Binding-loop replacements in a nanobody against an MxaD family protein

The starting design is a 118-residue nanobody that sits across strands, loops and a helix of an MxaD family protein from Piscirickettsiaceae. All structures and binding effects described here are computed, and none is measured.

Target sequence: MKATVSVELSLPHSLETIWALVGPFETMQTWFPGIIDIRIEGTGIGTIRHLTMSDGAIFSDQLTQQSNHQYSYTIVAGEVPFENYLGTVSVIGDNGSSLLKYHATIDVSEENHEPSVAFLSELYTNAFGNVKGMLAKT

Starting design: QVQLVESGGGLVQPGGSLRLSCAASGFTFSDYNMNWYRQVPGQGLEWVTSIRTDGKTYYADSVKGRFTVSRDNPKSTVSLQMNSLKPEDTGVYYCMALPSGNVLVKHWGQGTQVTVSS

Co-folded model of the target and the binder:
């Protein structure tokens, strides 16, 4: 079955300030908690980031789309019970505040649906909490 | 049916050593990444170290050079050698098993107390 996960956070910072932190595909470890090793393969669209997480899980993410203040990626190798992951990180600005967004779609079994949605939701929420904390110090 | 049993905790003076062990049963041990976490008094759960199915190891910066993780797949055990112990290493140490194919399934042990005090 298809599932969607969305996490959003409004921040009192400019779009450019937020995007400078979260926008670079290759330096995810600077803002995303729990990445203990990262290795980059390639450049531009098709770049792969090989992540090792603190719980020992590994992911290899491939950049598939990039535009102004948005990028999307797939998981080409990972220790997950879902398929066809498409993740999107974006920032939208308006009158003096910006909306940071993490959106994902997956194909998953009925059994793993709620656990997978909860896992991704918590992961993105924790990451955005860290971004908020980092930006408050600047 | 799945069990992780930690042992080897205790009271030690600063600068001392302890060796923790985690005995696993009820799953194919060689398919699991093995982890050590600790709960420090007044703080949340802290990652300490991991050893993957291929034997590659990772350490928190706070323990690098002092702690060594190892696994014995035939005996279904993971071990943590802790040297040069400091008071800030005090806590309950938990073994955690994560199957290499499913990040949603975590198995936790009961914990073993490590106290570093003069």
């Amino acid at each position: 079955m298809k599932a969607t996960v969305s996490v959003e956070l409004s921040l009192p910072h400019s779009l450019e300030t937020i995007w400078a932190l979260v926008g670079p595909f290759e330096t995810m470890q600077t803002w995303f908690p729990g990445i203990i090793d990262i290795r980059i393969e390639g450049t531009g669209i098709g770049t792969i980031r090989h992540l090792t997480m603190s719980d020992g899980a590994i992911f290899s993410d491939q950049l598939t789309q990039q535009s102004n203040h948005q990028y999307s990626y797939t998981i080409v190798a990972g220790e997950v019970p879902f398929e066809n992951y498409l993740g999107t990180v974006s920032v939208i600005g308006d009158n003096g505040s910006s909306l940071l967004k993490y959106h994902a779609t997956i194909d998953v079994s009925e059994e793993n649906h709620e656990p997978s949605v909860a896992f991704l939701s918590e992961l993105y929420t924790n990451a955005f909490g860290n971004v908020k904390g980092m930006l408050a110090k600047t | 049916q799945v069990q992780l049993v930690e042992s080897g905790g205790g009271l030690v003076q600063p600068g001392g050593s302890l060796r923790l062990s985690c005995a696993a049963s009820g799953f194919t041990f060689s398919d699991y990444n093995m982890n050590w976490y600790r709960q420090v008094p007044g703080q949340g759960l802290e990652w300490v170290t991991s050893i993957r199915t291929d034997g590659k190891t990772y350490y928190a910066d706070s323990v690098k050079g002092r702690f060594t993780v190892s696994r014995d797949n035939p005996k279904s055990t993971v071990s943590l050698q802790m040297n040069s112990l400091k008071p800030e290493d005090t806590g309950v140490y938990y073994c955690m098993a994560l199957p290499s194919g499913n990040v949603l399934v975590k198995h936790w042990g009961q914990g073993t107390q490590v106290t570093v005090s003069s």

Numbering is sequential along each chain, not by an antibody scheme. Binder Asn33 and Asn35 (CDR1), Trp47 (framework), and Ser50 and Arg52 (CDR2) hydrogen-bond to the backbone of the target's Ser54–Gly56 turn, while Met96 and Leu98 (CDR3) lie against its Asp55. On one side, binder Tyr58 rests on target Ile36 and Thr52. On the other, binder Val103 and Leu104 reach target Glu79, Pro81 and the helix carrying Phe119. Each step modifies the working design, meaning the best so far.

Step 1. Y58S shortens the CDR2 side chain that meets target Ile36 and Thr52, and L98D puts an acid where leucine touches target Asp55 and Ala57. Grafting them onto the starting design loosens its predicted grip. The variant cannot be placed reliably; loss of the ring and repulsion from target Asp55 are both plausible causes.

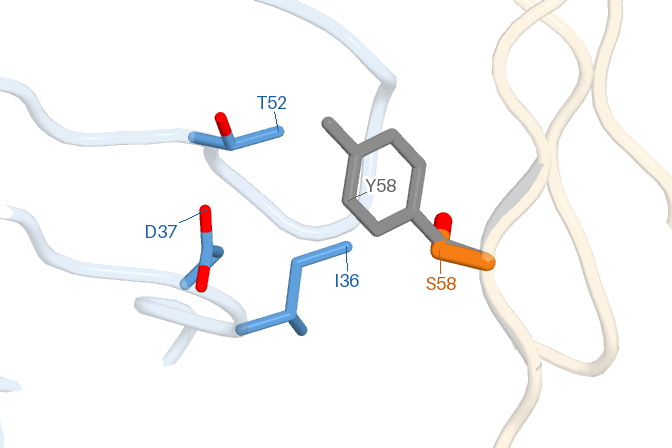
Y58S, overlaid on the earlier pose near target Ile36, Asp37 and Thr52, with the old side chain gray, the new one orange and target residues blue. In every panel, a dashed line is a polar contact in that particular model; some don't hold up in repeat predictions, and the text doesn't count them.

Step 2. V103T adds a hydroxyl where valine contacts target Glu79 and Phe119, and K106R replaces a CDR3 lysine grazing target Asp55. This variant is a weaker predicted binder. Its position is uncertain, but a polar group may suit the surface around target Phe119 poorly.

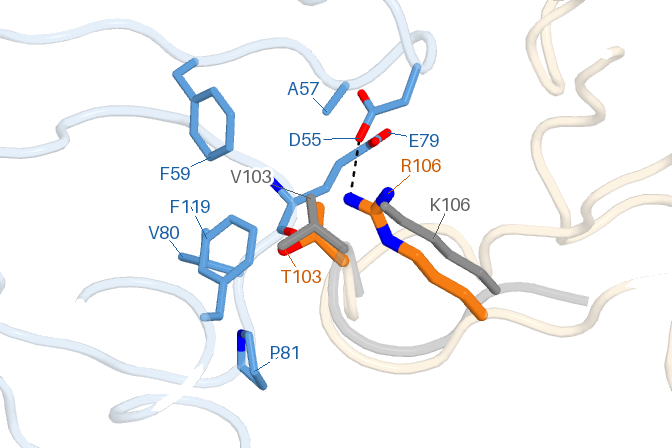
V103T and K106R, with target Asp55, Phe59, Glu79 and Phe119.

Step 3. R52M removes a salt bridge to target Glu79, and Y58T removes the ring on target Ile36. In CDR3, G101K adds a side chain near target Glu79–Pro81, and V103P replaces a valine whose backbone bonds to that of target Glu79. The variant shows poorer predicted binding. No dependable arrangement emerges, so the cause cannot be assigned.

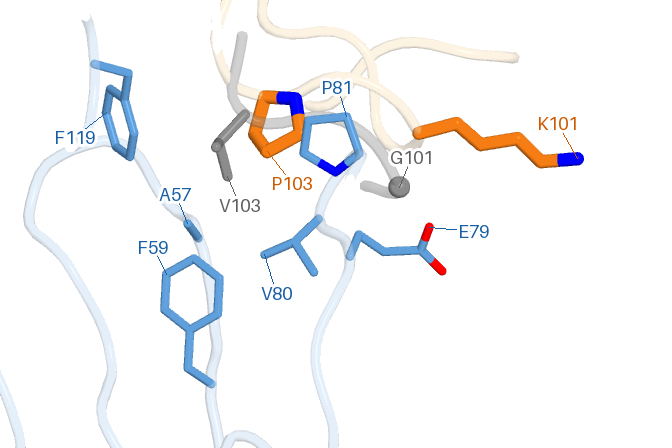
V103P and G101K, with target Glu79, Val80, Pro81 and Phe119.

Step 4. N35G deletes a side chain that hydrogen-bonds to the backbone of target Asp55, and T53V changes a CDR2 residue with no lasting target contact. Following these replacements, the modelled complex is far more stable, and this becomes the working design. Neither new residue holds the target, but binder Val103 gains contact with target Phe59, and binder Lys106 with target Asp55. The space freed may let the turn settle closer, although neither replacement is tested alone.

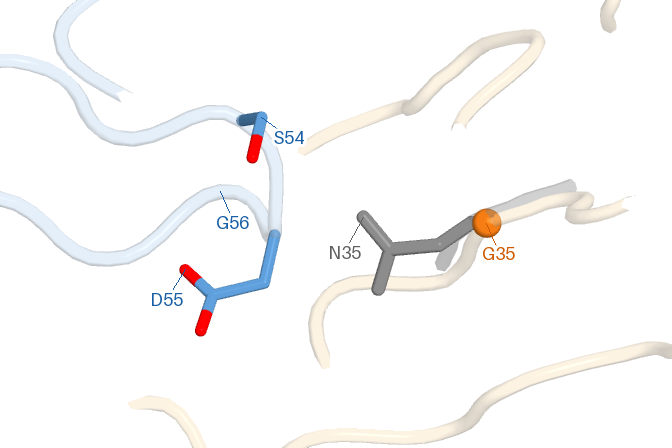
N35G beside target Ser54, Asp55 and Gly56.

Step 5. R52I gives up arginine's contacts with target Gly56, Ile58 and Glu79, and L98G gives up leucine's with target Asp55 and Ala57. T57I lies off the interface, and S100A replaces a serine skimming target Glu79. Grafting these onto the working design improves its predicted grip, and all are carried forward. Of the new residues only Ile52 reaches the target, brushing Gly56. Binder Tyr37 now hydrogen-bonds to target Ser54 while Trp47 loses its bond there, and binder Tyr58 gains target Asp37. Less bulk around the turn may permit a fit that outweighs the lost salt bridge.

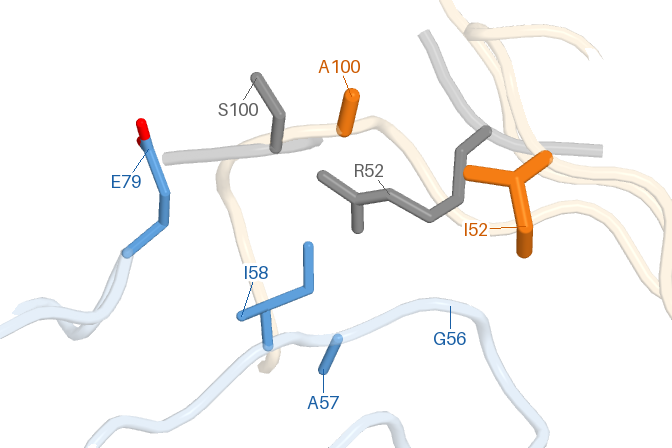
R52I and S100A, with target Gly56, Ala57, Ile58 and Glu79.

Step 6. S50Q lengthens the residue bonded to the backbone of target Ser54, and K106Y replaces the lysine that now forms a salt bridge with target Asp55. The result is a much weaker predicted binder, with no trustworthy placement. Crowding of the turn and loss of the charge pair could each contribute.

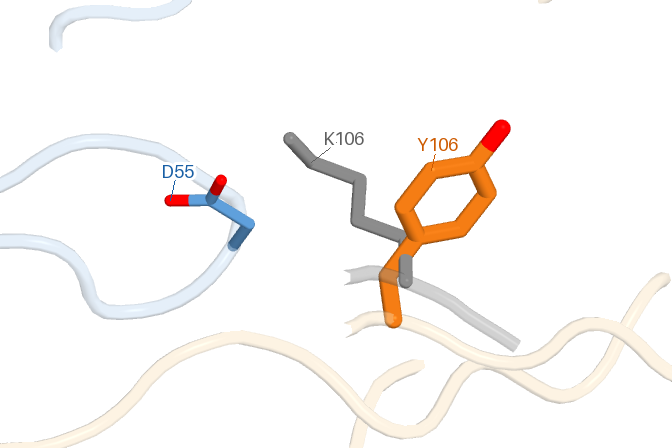
K106Y, overlaid on the earlier pose beside target Asp55.

Step 7. N33T alters the residue against target Gly56, and L104F enlarges the one against target Pro81, Pro115 and Phe119. The variant shows essentially unchanged predicted binding and is not kept. Thr33 adds target Asp55 and Phe104 adds target Ser116, while elsewhere hydrogen bonds appear and contacts with target Thr52 and Ala57 lapse. The gains and losses seem to cancel.

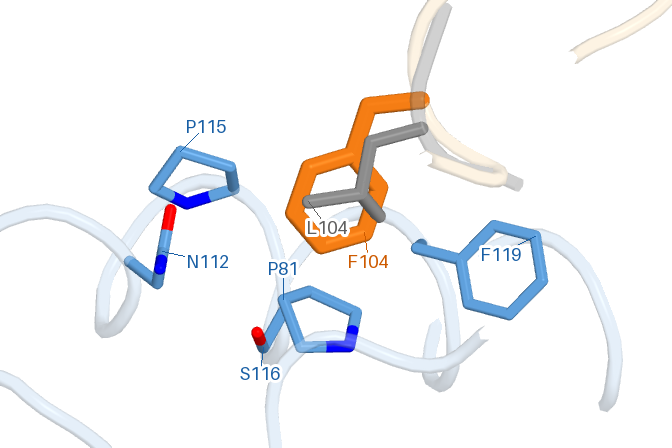
L104F among target Pro81, Pro115, Ser116 and Phe119.

Step 8. Y58S removes the ring covering target Ile36, Asp37 and Thr52, and G101R replaces a glycine at the edge of target Glu79. Following this pair, the complex is predicted to be far less stable. Ser58 retains only target Ile36, and Arg101 makes no salt bridge. Binder Lys56 does form one with target Asp37, but it apparently cannot make up for the missing aromatic surface.

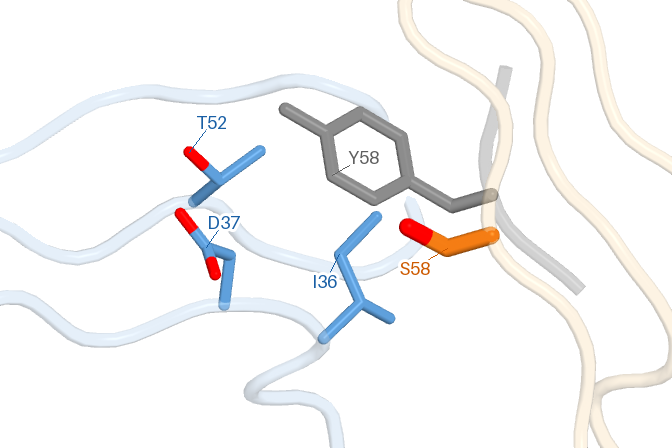
Y58S beside target Ile36, Asp37 and Thr52.

Step 9. S50N changes the hydrogen-bond partner of target Ser54, and V103A trims a valine now nested among target Ala57, Phe59, Glu79, Val80 and Phe119. Grafting both onto the working design greatly loosens its modelled grip. Asn50 keeps the bond, whereas Ala103 has only target Phe59 and a backbone bond to target Glu79. An underfilled hydrophobic pocket is the likely cost, though the larger Asn50 may contribute.

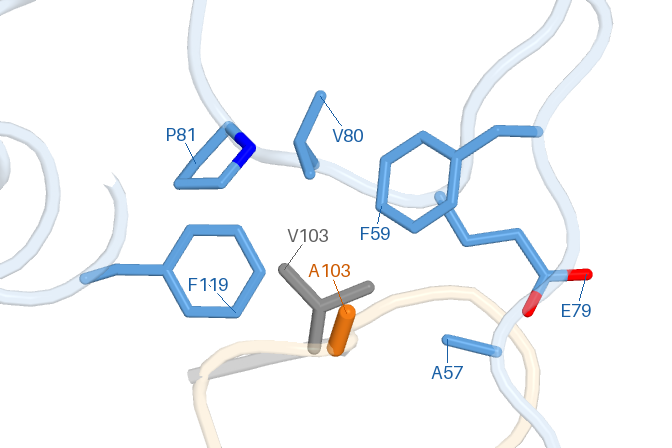
V103A among target Ala57, Phe59, Glu79, Val80 and Phe119.

Step 10. N33K brings a charge to the contact with target Gly56, and Y58W enlarges the ring on target Ile36, Asp37 and Thr52. V103F replaces the pocket valine, and L104I reshapes the leucine on target Pro81 and the helix. This variant is expected to be a far weaker binder. It finds no well-defined position, perhaps because the larger side chains do not fit.

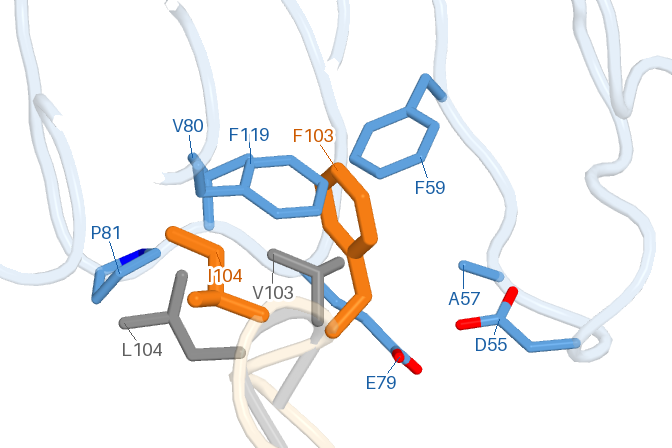
V103F and L104I, with target Phe59, Val80, Pro81 and Phe119.

Step 11. I52L and N102E change residues in slight contact with target Gly56 and Glu79, respectively. Y58F takes the hydroxyl off the ring over target Ile36, Asp37 and Thr52, and L104P replaces the leucine against the helix. The variant shows much poorer computed binding. Pro104 loses steady contact, Phe58 loses target Thr52, and Leu52 and Glu102 stay marginal. Proline probably removes a hydrophobic anchor and may also distort CDR3.

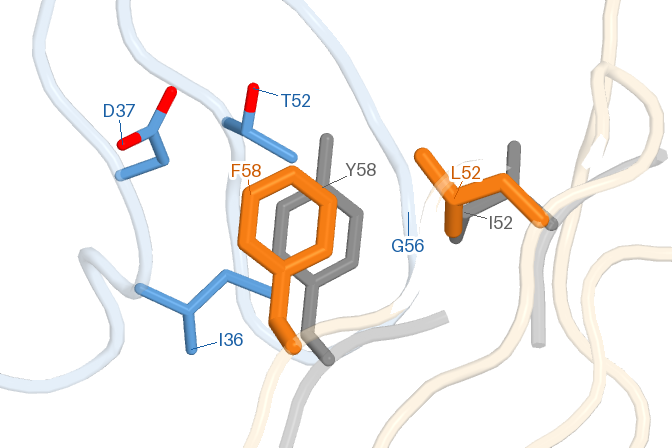
Y58F and I52L, with target Ile36, Asp37, Thr52 and Gly56.

Step 12. Y58V puts a small branched side chain in place of the ring spanning target Ile36, Asp37 and Thr52, and G101K adds a charge near target Glu79. Following these replacements, the modelled complex is much less stable. Val58 reaches only target Ile36, and Lys101 hardly engages the target. The parallel with step 8 suggests that position 58 needs a broad side chain, although both steps also make position 101 positive.

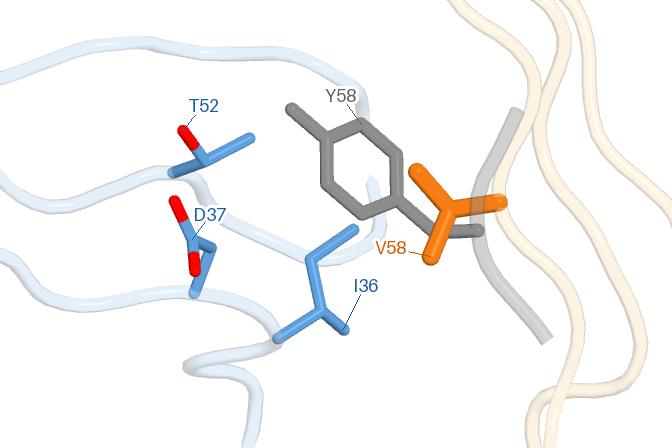
Y58V beside target Ile36, Asp37 and Thr52.

Step 13. Y58F removes the hydroxyl from the same ring, and L104M puts a flexible chain where leucine meets target Pro81, Pro115 and Phe119. Grafting the pair onto the working design loosens its predicted grip. Both new residues keep the same target partners, so the contacts do not explain the loss.

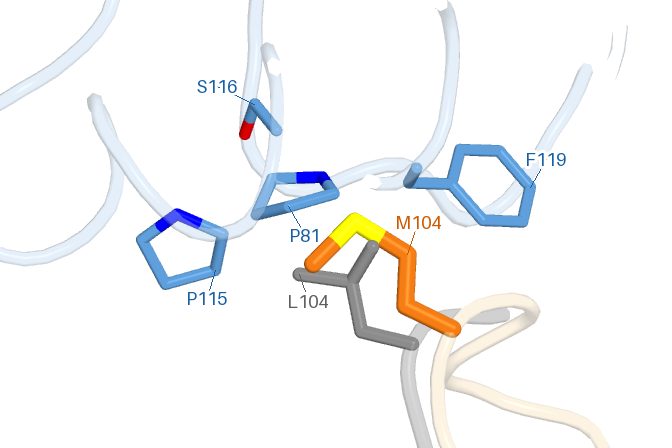
L104M among target Pro81, Pro115, Ser116 and Phe119.

Step 14. S50V removes the hydroxyl bonded to the backbone of target Ser54, and G101N adds a neutral amide on the fringe of target Glu79. This variant is a stronger predicted binder and becomes the working design. Val50 lightly borders target Ile36 and the turn, while Asn101 stays peripheral. Binder Trp47 regains its bond to target Ser54, Ile52 closes on target Gly56, and Leu104 recovers target Ser116. A compact nonpolar residue may seat the turn better, with Trp47 replacing the lost bond.

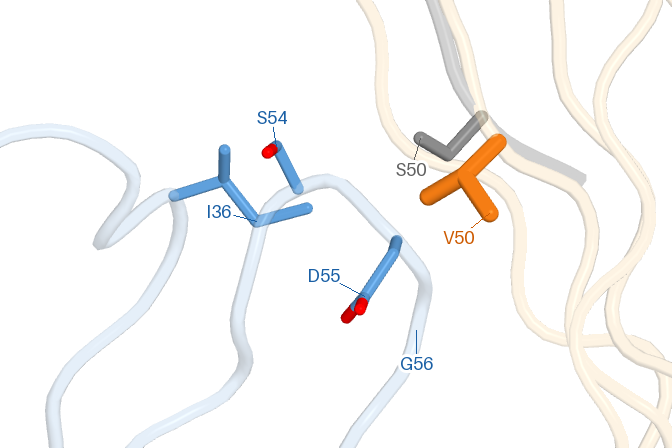
S50V beside target Ile36, Ser54, Asp55 and Gly56.

Step 15. N33K and I52M replace residues touching target Gly56, the first also hydrogen-bonded to it. N101E sets an acid near target Glu79, and V103F enlarges the valine between target Phe59 and Phe119. The variant shows far poorer predicted binding, and its placement is unresolved. It shares N33K and V103F with step 10, which casts suspicion on both without separating them.

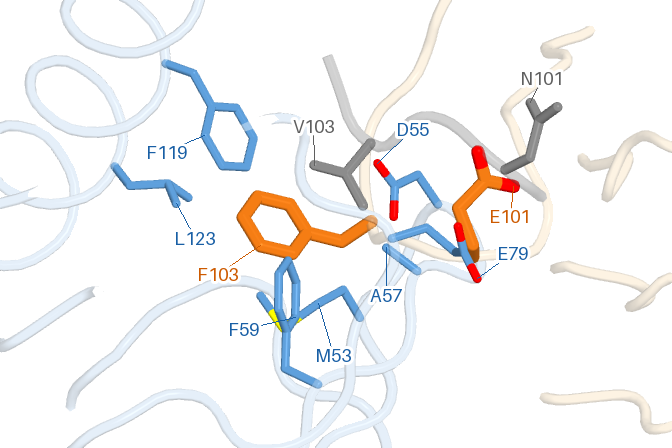
V103F and N101E, overlaid on the earlier pose near target Phe59, Glu79, Phe119 and Leu123.

Step 16. V103L lengthens the pocket residue whose backbone bonds to target Glu79, and L104F enlarges its neighbour on target Pro81 and the helix. Following these replacements, the computed complex is less stable. Phe104 keeps the same partners, but Leu103 gains target Pro81 while losing Ala57 and the Glu79 bond. Since L104F appears tolerated in step 7, the likelier cause is that Leu103 displaces the loop backbone.

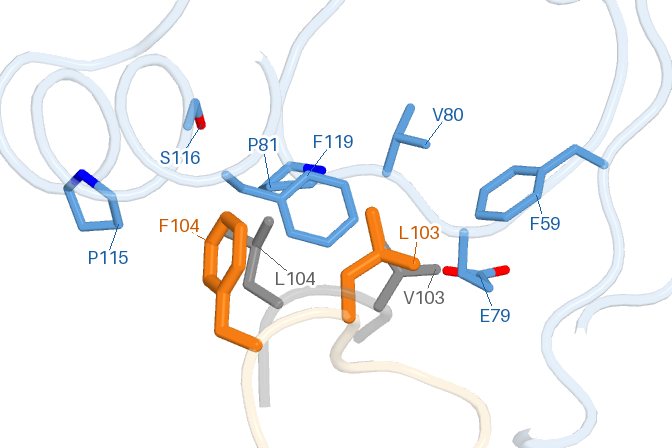
V103L and L104F, with target Phe59, Glu79, Pro81, Pro115 and Phe119.

The best design overall is that of step 14, predicted to bind far better than the start. It carries N35G, S50V, R52I, T53V, T57I, L98G, S100A and G101N.

Final design: QVQLVESGGGLVQPGGSLRLSCAASGFTFSDYNMGWYRQVPGQGLEWVTVIIVDGKIYYADSVKGRFTVSRDNPKSTVSLQMNSLKPEDTGVYYCMAGPANNVLVKHWGQGTQVTVSS

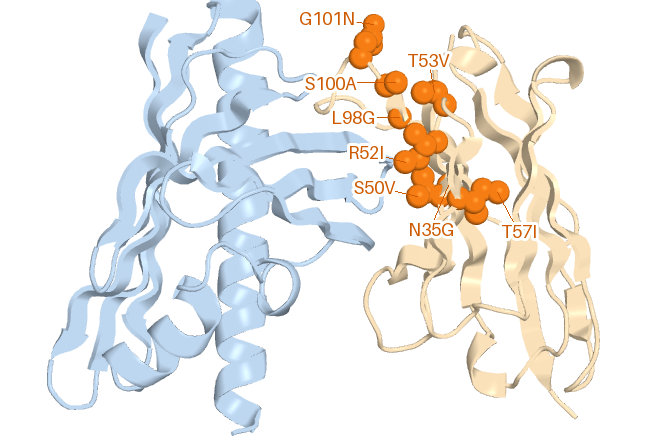
The final complex, with the target pale blue, the binder pale orange and side chains that differ from the start as orange spheres.

The predictions favor a binder that leaves room for the target's Ser54–Gly56 turn and anchors itself on both sides. Around the turn, they favor glycine at binder positions 35 and 98 and branched nonpolar residues at 50 and 52, though each arrives alongside other replacements. Binder Asn33, Tyr37 and Trp47 supply the hydrogen bonds, while Met96 lies against target Asp55 and Lys106 pairs with its charge.

On one flank, the preferred residue is tyrosine at binder position 58, covering target Ile36, Asp37 and Thr52. On the other, it is valine at 103, filling the pocket by target Phe59 and Phe119 while keeping its backbone bond to Glu79. Position 104 needs a large hydrophobe against the target helix, either leucine or possibly phenylalanine.

The changes to avoid, all judged from combinations, are small residues at binder position 58, departures from valine at 103, proline at 104, lysine at 33, larger polar residues at 50, charges at 101 and loss of Lys106. Some hydrogen bonds and even a salt bridge can be given up with a gain in predicted binding, apparently when the overall fit improves.